The site on this target, a Rhodopirellula transmembrane protein (possibly just one domain of it), posed a mixed chemical problem. Acidic side chains lay among glycine-containing loops and small nonpolar patches, so a binder had to pair with charges and exposed backbone while making up for the water it displaced.

Target sequence: MPNFDDCTSSSASNSNDWPSWLTDLAPTVAEPWFAAIQAAVLPGLGDGPTNRELVELLEGDSAKSFTPLQRSGLWLLAGDLDRSHSISQNEKSPEGSFWHGIMHRREGDFGNAKYWFHRVGRHSILSDLSGRYPELHSDADEFVDRVAHAVRTGEQVEACQQVQWTEWQWLMNVS

Starting minibinder, 63 residues: NKVEESLEEFEEAIKDFEEASKDFKEVIKSGKVTPESARKFKRSALRLKMRGLYLLRAIDAVL

Here is the predicted structure of the unmutated complex.
């Protein structure tokens, strides 16, 4: 279950527990984003559904406070794979390739996802995910195969969603 | 319920694919097929496939 009741809950006392990419914004700007992100915790493994509140925020002026890589990740959370892809396809960094691989995995283009994860190269997030989730993520290719299996069969969907959620959060922190 | 939601999403994907197919036919007729135009069409087909898998999975859960 999403941890809406833990240190990520929106309250004034919890602003110190927010990720740094939010706490660098004025509280009045950050609060709507935090609320919208909390409502979008544990997105599905596939395409959509679209989160209208996140889309509105991303189309608004406050989205200019985020890097292109951060916006690519936020578009994935909003369920708009096309807008995420339009950013990540132009980013040369390992993080750009990482977001690009995630986008293809979400759309079900699993071969292309593996191609882009290979282009990430060695990355501490990939090794950290393997350490945290060794049964599902021995490497990025295995996790792509696990997601493909979960989508097809329904097996381990929630476990894969948790890995995906951790992956999203960690990648946002370095984006 | 999951079946109703999955069916609605599949129907949306059908509509999107029909529109994308019409657009891509015009690209083919004009001789303007590029990797970019092909990728746009491929995405609509992938969406239809994935939404179909979700629908079948939702149906299987009530069988």
């Amino acid at each position: 279950m999403p941890n809406f009741d833990d240190c990520t809950s929106s309250s004034a006392s919890n602003s110190n527990d927010w990720p740094s990419w939010l706490t660098d914004l004025a509280p009045t700007v950050a609060e709507p984003w935090f609320a919208a992100i909390q409502a979008a915790v544990l997105p599905g493994l596939g395409d959509g559904p679209t989160n209208r509140e996140l889309v509105e925020l991303l189309e608004g002026d406050s989205a200019k406070s985020f890097t292109p890589l951060q916006r690519s990740g936020l578009w994935l959370l909003a369920g708009d794979l096309d807008r995420s892809h339009s950013i990540s396809q132009n980013e040369k960094s390992p993080e750009g390739s990482f977001w690009h691989g995630i986008m293809h995995r979400r759309e079900g283009d699993f071969g292309n996802a593996k191609y882009w994860f290979h282009r990430v190269g060695r990355h501490s997030i990939l090794s950290d995910l393997s350490g945290r989730y060794p049964e599902l993520h021995s490497d990025a290719d295995e996790f792509v195969d696990r997601v493909a299996h979960a989508v097809r069969t329904g097996e381990q969907v929630e476990a894969c969603q948790q890995v995906q959620w951790t992956e999203w959060q960690w990648l946002m922190n370095v984006s | 319920n999951k079946v109703e939601e999955s069916l609605e999403e599949f129907e949306e994907a059908i509509k999107d694919f029909e529109e994308a197919s019409k657009d891509f036919k015009e690209v083919i007729k004009s001789g303007k097929v590029t990797p970019e135009s092909a990728r746009k069409f491929k995405r609509s087909a992938l969406r239809l496939k994935m939404r179909g898998l979700y629908l079948l999975r939702a149906i299987d859960a009530v069988l």

All structures and outcomes here were computed, and none rests on a binding measurement.

The binder initially engaged through its second helix. Its Lys42, Arg43 and Arg47 formed salt bridges with target carboxylates, while its Met50 and Tyr54 rested on target Val151. Each candidate was compared with the baseline, the best design up to that point.

## Candidate 1

R39Y+A45I changed two second-helix residues that had no steady hold on the target. Predicted affinity increased greatly, and this became the baseline. Tyr39 lay against target His85 and His104 and hydrogen-bonded to Glu107, while Ile45 stayed off the interface. A ring that could both cover histidines and donate a hydrogen bond was the likelier contributor, though neither substitution was tested alone.

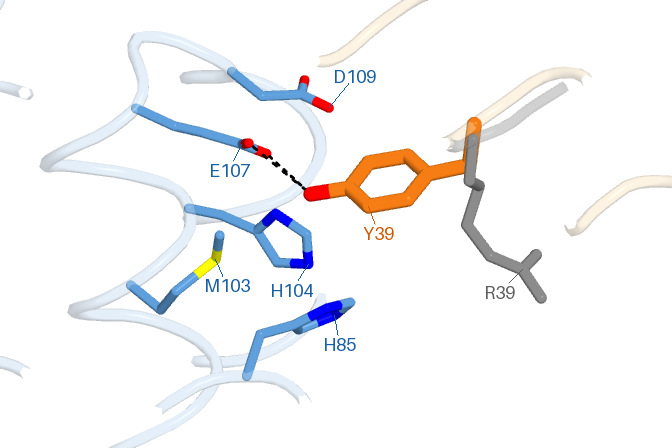
R39Y near target His85, His104 and Glu107, with the old side chain gray, the new one orange and target residues blue. Each close-up shows one of several predicted models, with close polar atoms joined by dashes; the text goes by what most predictions agree on, which may be fewer bonds.

## Candidate 2

D16G+R57Y replaced a noncontacting first-helix aspartate and the second-helix arginine resting on target Gly154. The pair ranked far worse. Tyr57 still reached Gly154, but binder Met50 lost target Gly46, and binder Arg51 lost its hydrogen bond to Gly48. Glycine may have loosened the first helix, or the ring may have shifted the fit.

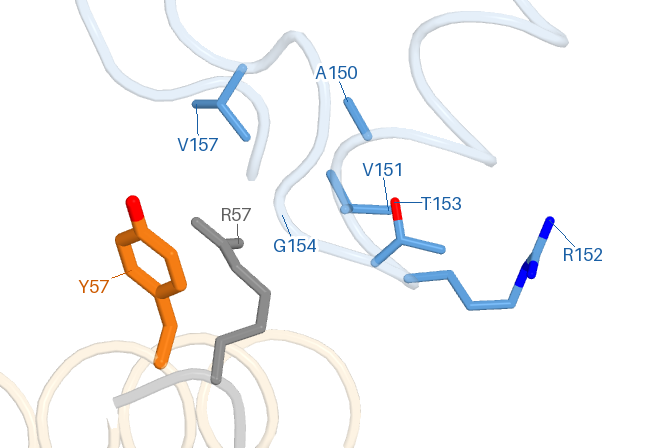
R57Y beside target Val151, Thr153 and Gly154.

## Candidate 3

R47E+R51K altered the arginine bridging target Asp47 and Asp82 and the one hydrogen-bonded to the backbone of Asp47 and Gly48. Computed binding went down sharply, and the binder could not be placed reliably. Glu47 probably met repulsion from the aspartates, and lysine offered fewer hydrogen-bond donors than arginine.

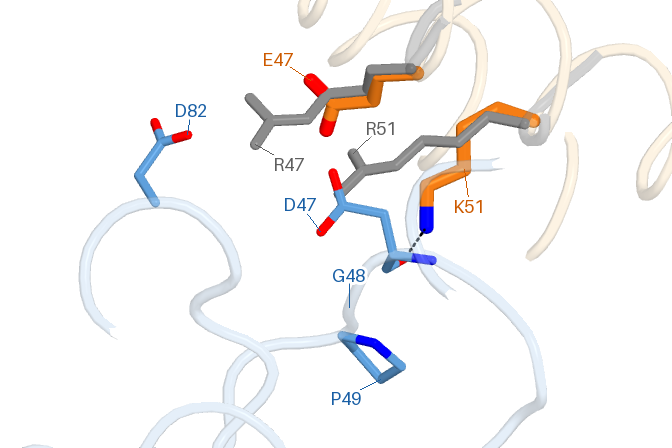
R47E and R51K near target Asp47, Gly48 and Asp82.

## Candidate 4

E9F+Y39N changed the first-helix glutamate touching target Pro49 and the tyrosine on His85, His104 and Glu107. This was computed to be strongly unfavorable. Phe9 spread across target Asp47, Gly48 and Pro49, but Asn39 held nothing steadily, and binder Arg43 lost Asp47, Leu81 and Met103. Asparagine was probably too short to replace the ring.

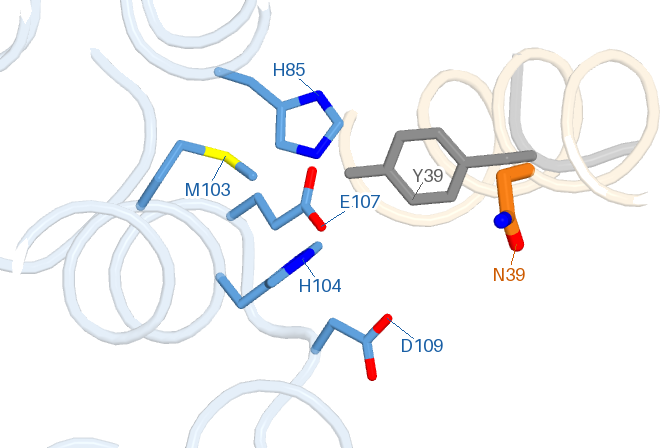
Y39N near target His85, His104 and Glu107.

## Candidate 5

R43T+M50L+R57I began with Arg43, which bridged target Asp47, Asp82 and Glu107 and touched Leu81 and Met103. Met50 had lain on target Gly46 and Val151, and Arg57 on Gly154. The candidate ranked far worse, with no dependable binding mode. Threonine's lack of charge and reach in that acidic cluster was a plausible cause.

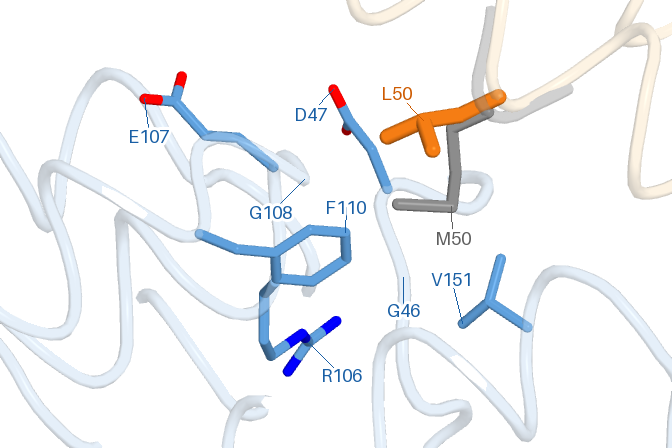
M50L, laid onto the baseline pose, near target Gly46 and Val151.

## Candidate 6

K42A+M50F+L53M+R57D replaced the lysine paired with target Asp109, two residues touching Val151, and the arginine on Gly154. Predicted affinity decreased steeply, leaving the binder's position uncertain. Losing a salt bridge and adding negative charge near an acidic surface may both have hurt.

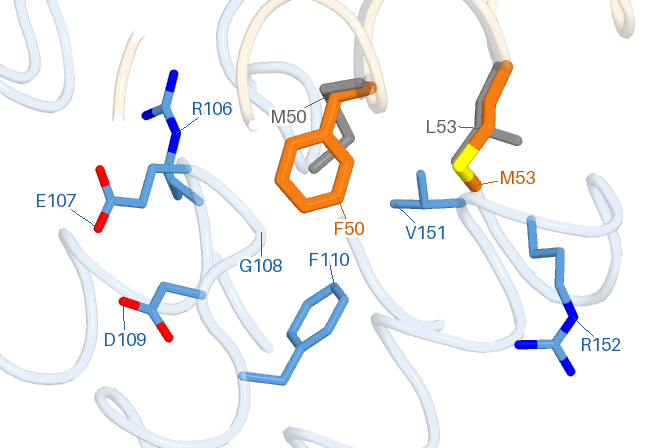
M50F and L53M, laid onto the baseline pose, near target Gly108 and Val151.

## Candidate 7

E9K+K42R+R57V changed the residues meeting target Pro49, Asp109 and Gly154, respectively. The set was predicted to weaken binding. Arg42 kept the salt bridge and Val57 touched target Thr153 and Gly154, but Lys9 only grazed Pro49. Binder Tyr39 lost target His104 and Glu107, suggesting a shift that new contacts elsewhere did not offset.

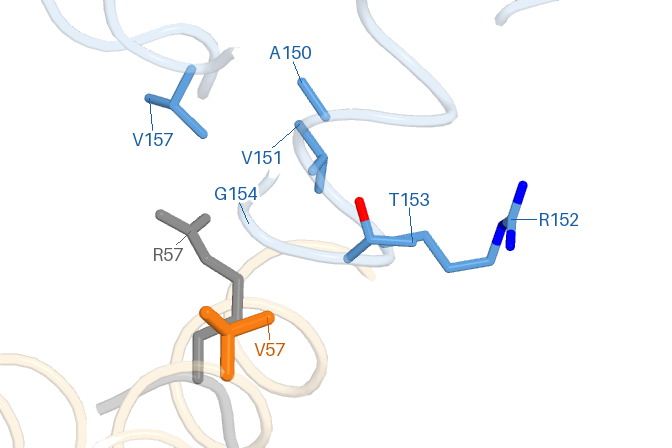
R57V beside target Thr153 and Gly154.

## Candidate 8

R43E+R47F+L53F+Y54R removed both arginines bridging target Asp47 and Asp82, along with two residues on Val151. Tyr54 had also hydrogen-bonded to the backbone of target Gly46. Computed binding fell a long way, and no trustworthy pose emerged. The acidic cluster would have lost its counter-charges and faced another carboxylate.

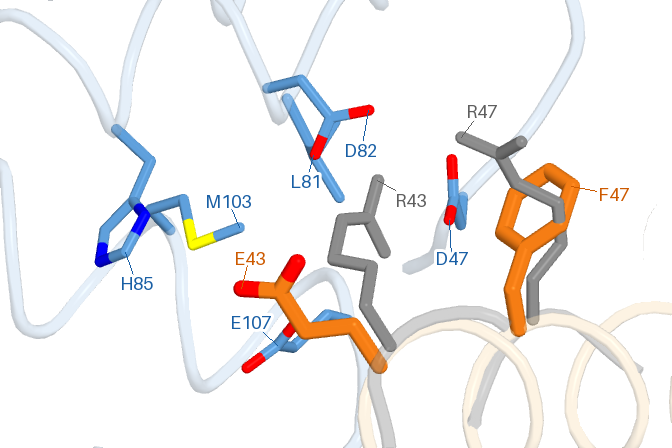
R43E and R47F, laid onto the baseline pose, near target Asp47, Asp82 and Glu107.

## Candidate 9

K42E+R57K altered the partners of target Asp109 and Gly154. It ranked far worse and could not be docked with confidence. Since Lys57 preserved a positive charge, the reversal opposite Asp109 was the more obvious suspect.

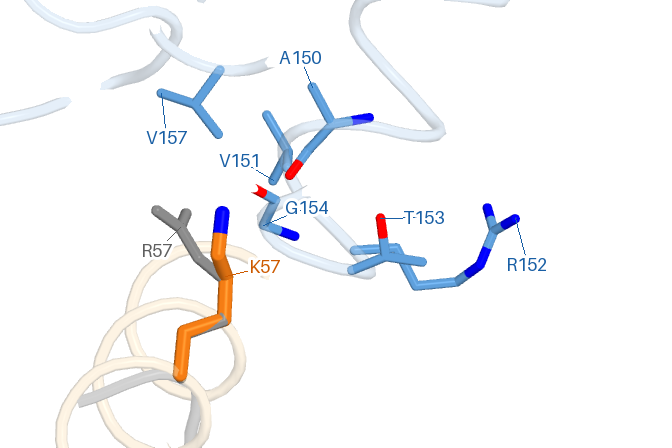
R57K, laid onto the baseline pose, near target Thr153 and Gly154.

## Candidate 10

R47N+M50W+R51Q replaced three residues along the target's Gly46–Gly48 loop, with Arg47 also reaching Asp82 and Met50 reaching Val151. The combination was computed to be highly unfavorable, and its orientation was unresolved. Neutral amides could not form salt bridges, and tryptophan may have crowded the loop.

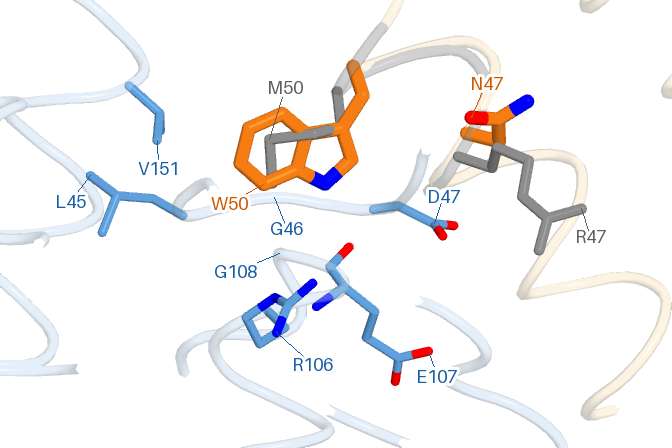
M50W and R47N near target Gly46, Asp47 and Val151.

## Candidate 11

R43Q+R57Y changed the arginine among target Asp47, Asp82 and Glu107 and the one on Gly154. Predicted affinity dropped heavily, with no reliable pose. Candidate 2 had retained a pose with Tyr57, which hinted that position 43 needed charge as well as polarity.

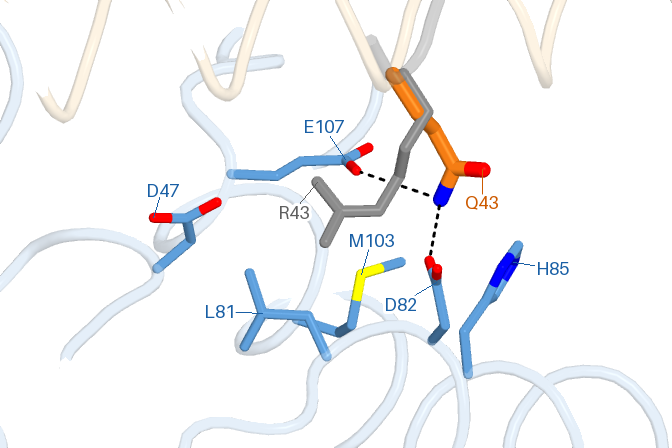
R43Q near target Asp47, Asp82 and Glu107.

## Candidate 12

E9V+K15E+D23N+K49Q replaced the glutamate on target Pro49 and three residues without steady contacts, two in the first helix and one in the second. The candidate ranked better and became the baseline. Val9 kept the Pro49 contact, and the others remained off the interface. Valine may have suited proline's nonpolar ring, but the contacts did not explain the gain.

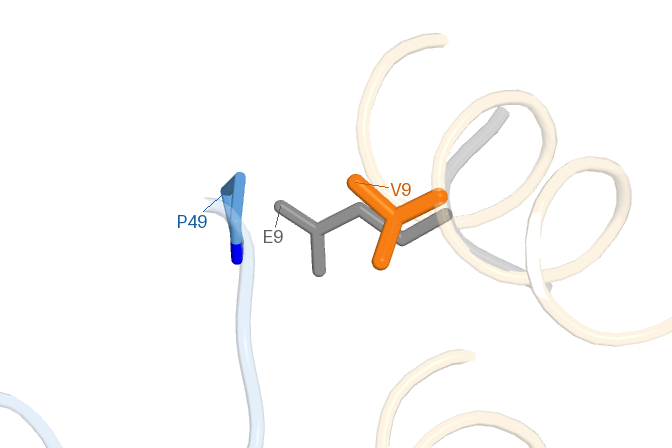
E9V beside target Pro49.

## Candidate 13

M50D+R57I changed the methionine lying across target Gly46, Asp47 and Val151 and the arginine on Gly154. These were predicted to weaken binding severely, and the placement became doubtful. Asp50 would have brought a carboxylate close to target Asp47 while giving up nonpolar contact.

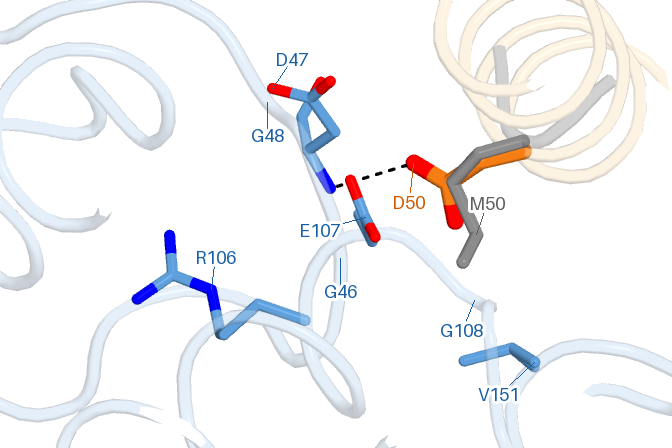
M50D near target Gly46, Asp47 and Val151.

## Candidate 14

Y39F+L46W+R51Y altered the tyrosine bonded to target Glu107, the leucine resting on that glutamate, and the arginine holding the Asp47–Gly48 backbone. Computed binding went far down, without a credible pose. Phe39 lacked the hydrogen-bonding hydroxyl, though the other two rings could equally have disrupted the fit.

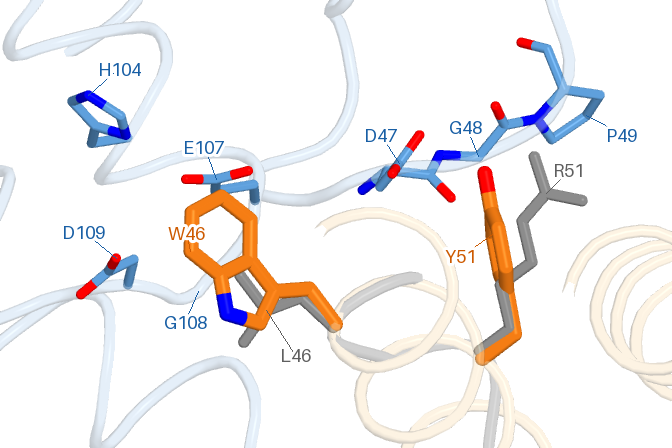
L46W and R51Y, laid onto the baseline pose, near target Asp47, Gly48 and Glu107.

## Candidate 15

V9A+R47M+R51S+Y54W changed the binder's contacts along the target loop from Gly46 to Pro49, including the salt bridges to Asp47 and Asp82. The result ranked far worse, and no arrangement was convincing. Much of the polar grip on that loop had probably gone.

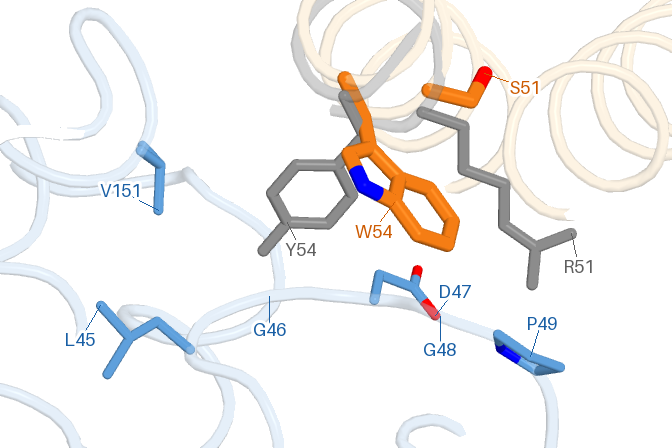
Y54W and R51S, laid onto the baseline pose, near target Gly46, Asp47 and Gly48.

## Candidate 16

E18K+S21T+S44A replaced two first-helix residues and one in the second, none in steady contact with the target. Predicted affinity increased, and the substitutions were carried forward. The new residues made no steady contacts either, but binder Tyr54 gained a hydrogen bond to the target Leu45 backbone and regained Val151. The effect was presumably indirect, perhaps through alanine's helix preference or a more positive net charge.

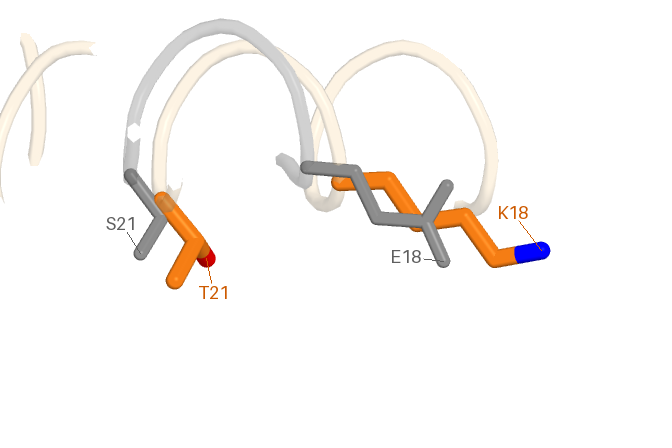
E18K and S21T, with no target residue close enough to be drawn.

## Candidate 17

L46K+M50T+R57L changed the leucine on target Glu107, the methionine on Gly46, Asp47 and Val151, and the arginine on Gly154. The trio was computed to be very unfavorable and gave no secure pose. Any attraction between Lys46 and Glu107 apparently failed to repay the loss of long nonpolar side chains.

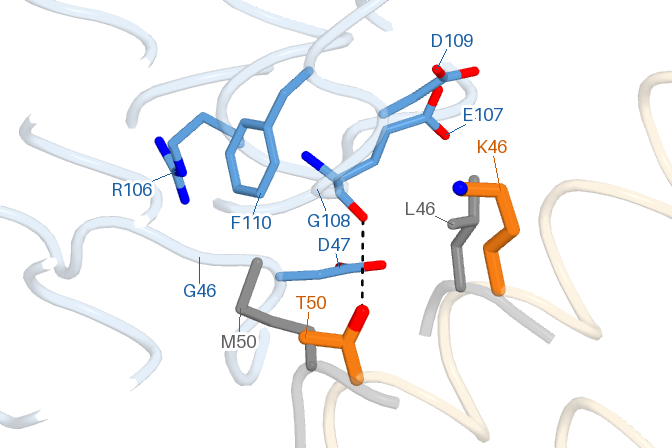
M50T and L46K near target Gly46, Glu107 and Asp109.

## Candidate 18

M50Q+Y54V replaced two residues on target Val151, with Met50 also covering Gly46 and Asp47, and Tyr54 bonded to the Leu45–Gly46 backbone. Computed binding went down markedly. Gln50 hydrogen-bonded to the backbone of target Asp47 and Arg106 but left Val151, Val54 held nothing steadily, and binder Arg51 lost Gly48. The new polar contacts seemed a poor exchange for the lost packing and tyrosine bonds.

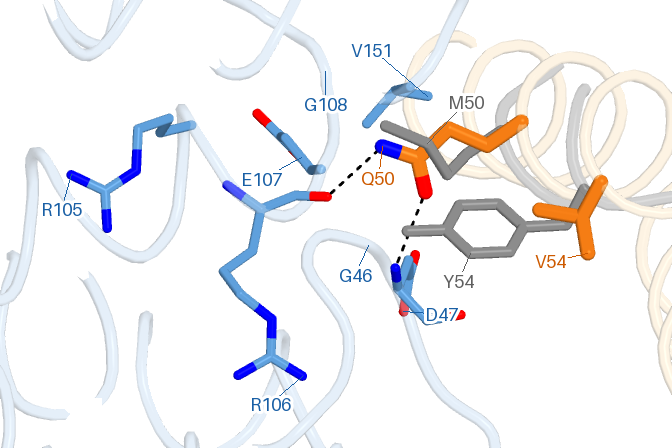
M50Q and Y54V near target Gly46, Asp47, Arg106 and Val151.

## The final design

Candidate 16 was the best overall, combining its own substitutions with those of candidates 1 and 12. It ranked far better than the start, and its predicted interface was confident.

Final sequence: NKVEESLEVFEEAIEDFKEATKNFKEVIKSGKVTPESAYKFKRAILRLQMRGLYLLRAIDAVL

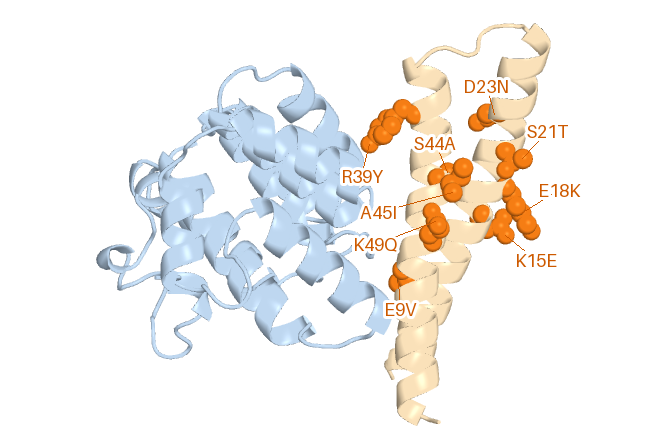
The final complex, with the target pale blue, the binder pale orange and side chains that differ from the start as orange spheres.

The predictions favored a positively charged second helix, with Arg43 and Arg47 facing target Asp47 and Asp82, Arg43 also reaching Glu107, and Lys42 opposite Asp109. They favored tyrosines for combined packing and hydrogen bonding: binder Tyr39 at target His85, His104 and Glu107, and binder Tyr54 at Val151 and the Leu45–Gly46 backbone. Binder Arg51 supplied further backbone hydrogen bonds, while Leu46, Met50 and Val9 provided nonpolar contact with target Glu107, Val151 and Pro49, respectively.

The predictions disfavored neutralizing or reversing those charges, shortening the tyrosines, and every combination that replaced binder Met50 or Arg57. Because substitutions always came in groups, these preferences remained inferences. The computed gains came from keeping the original second-helix contacts and changing the residues around them.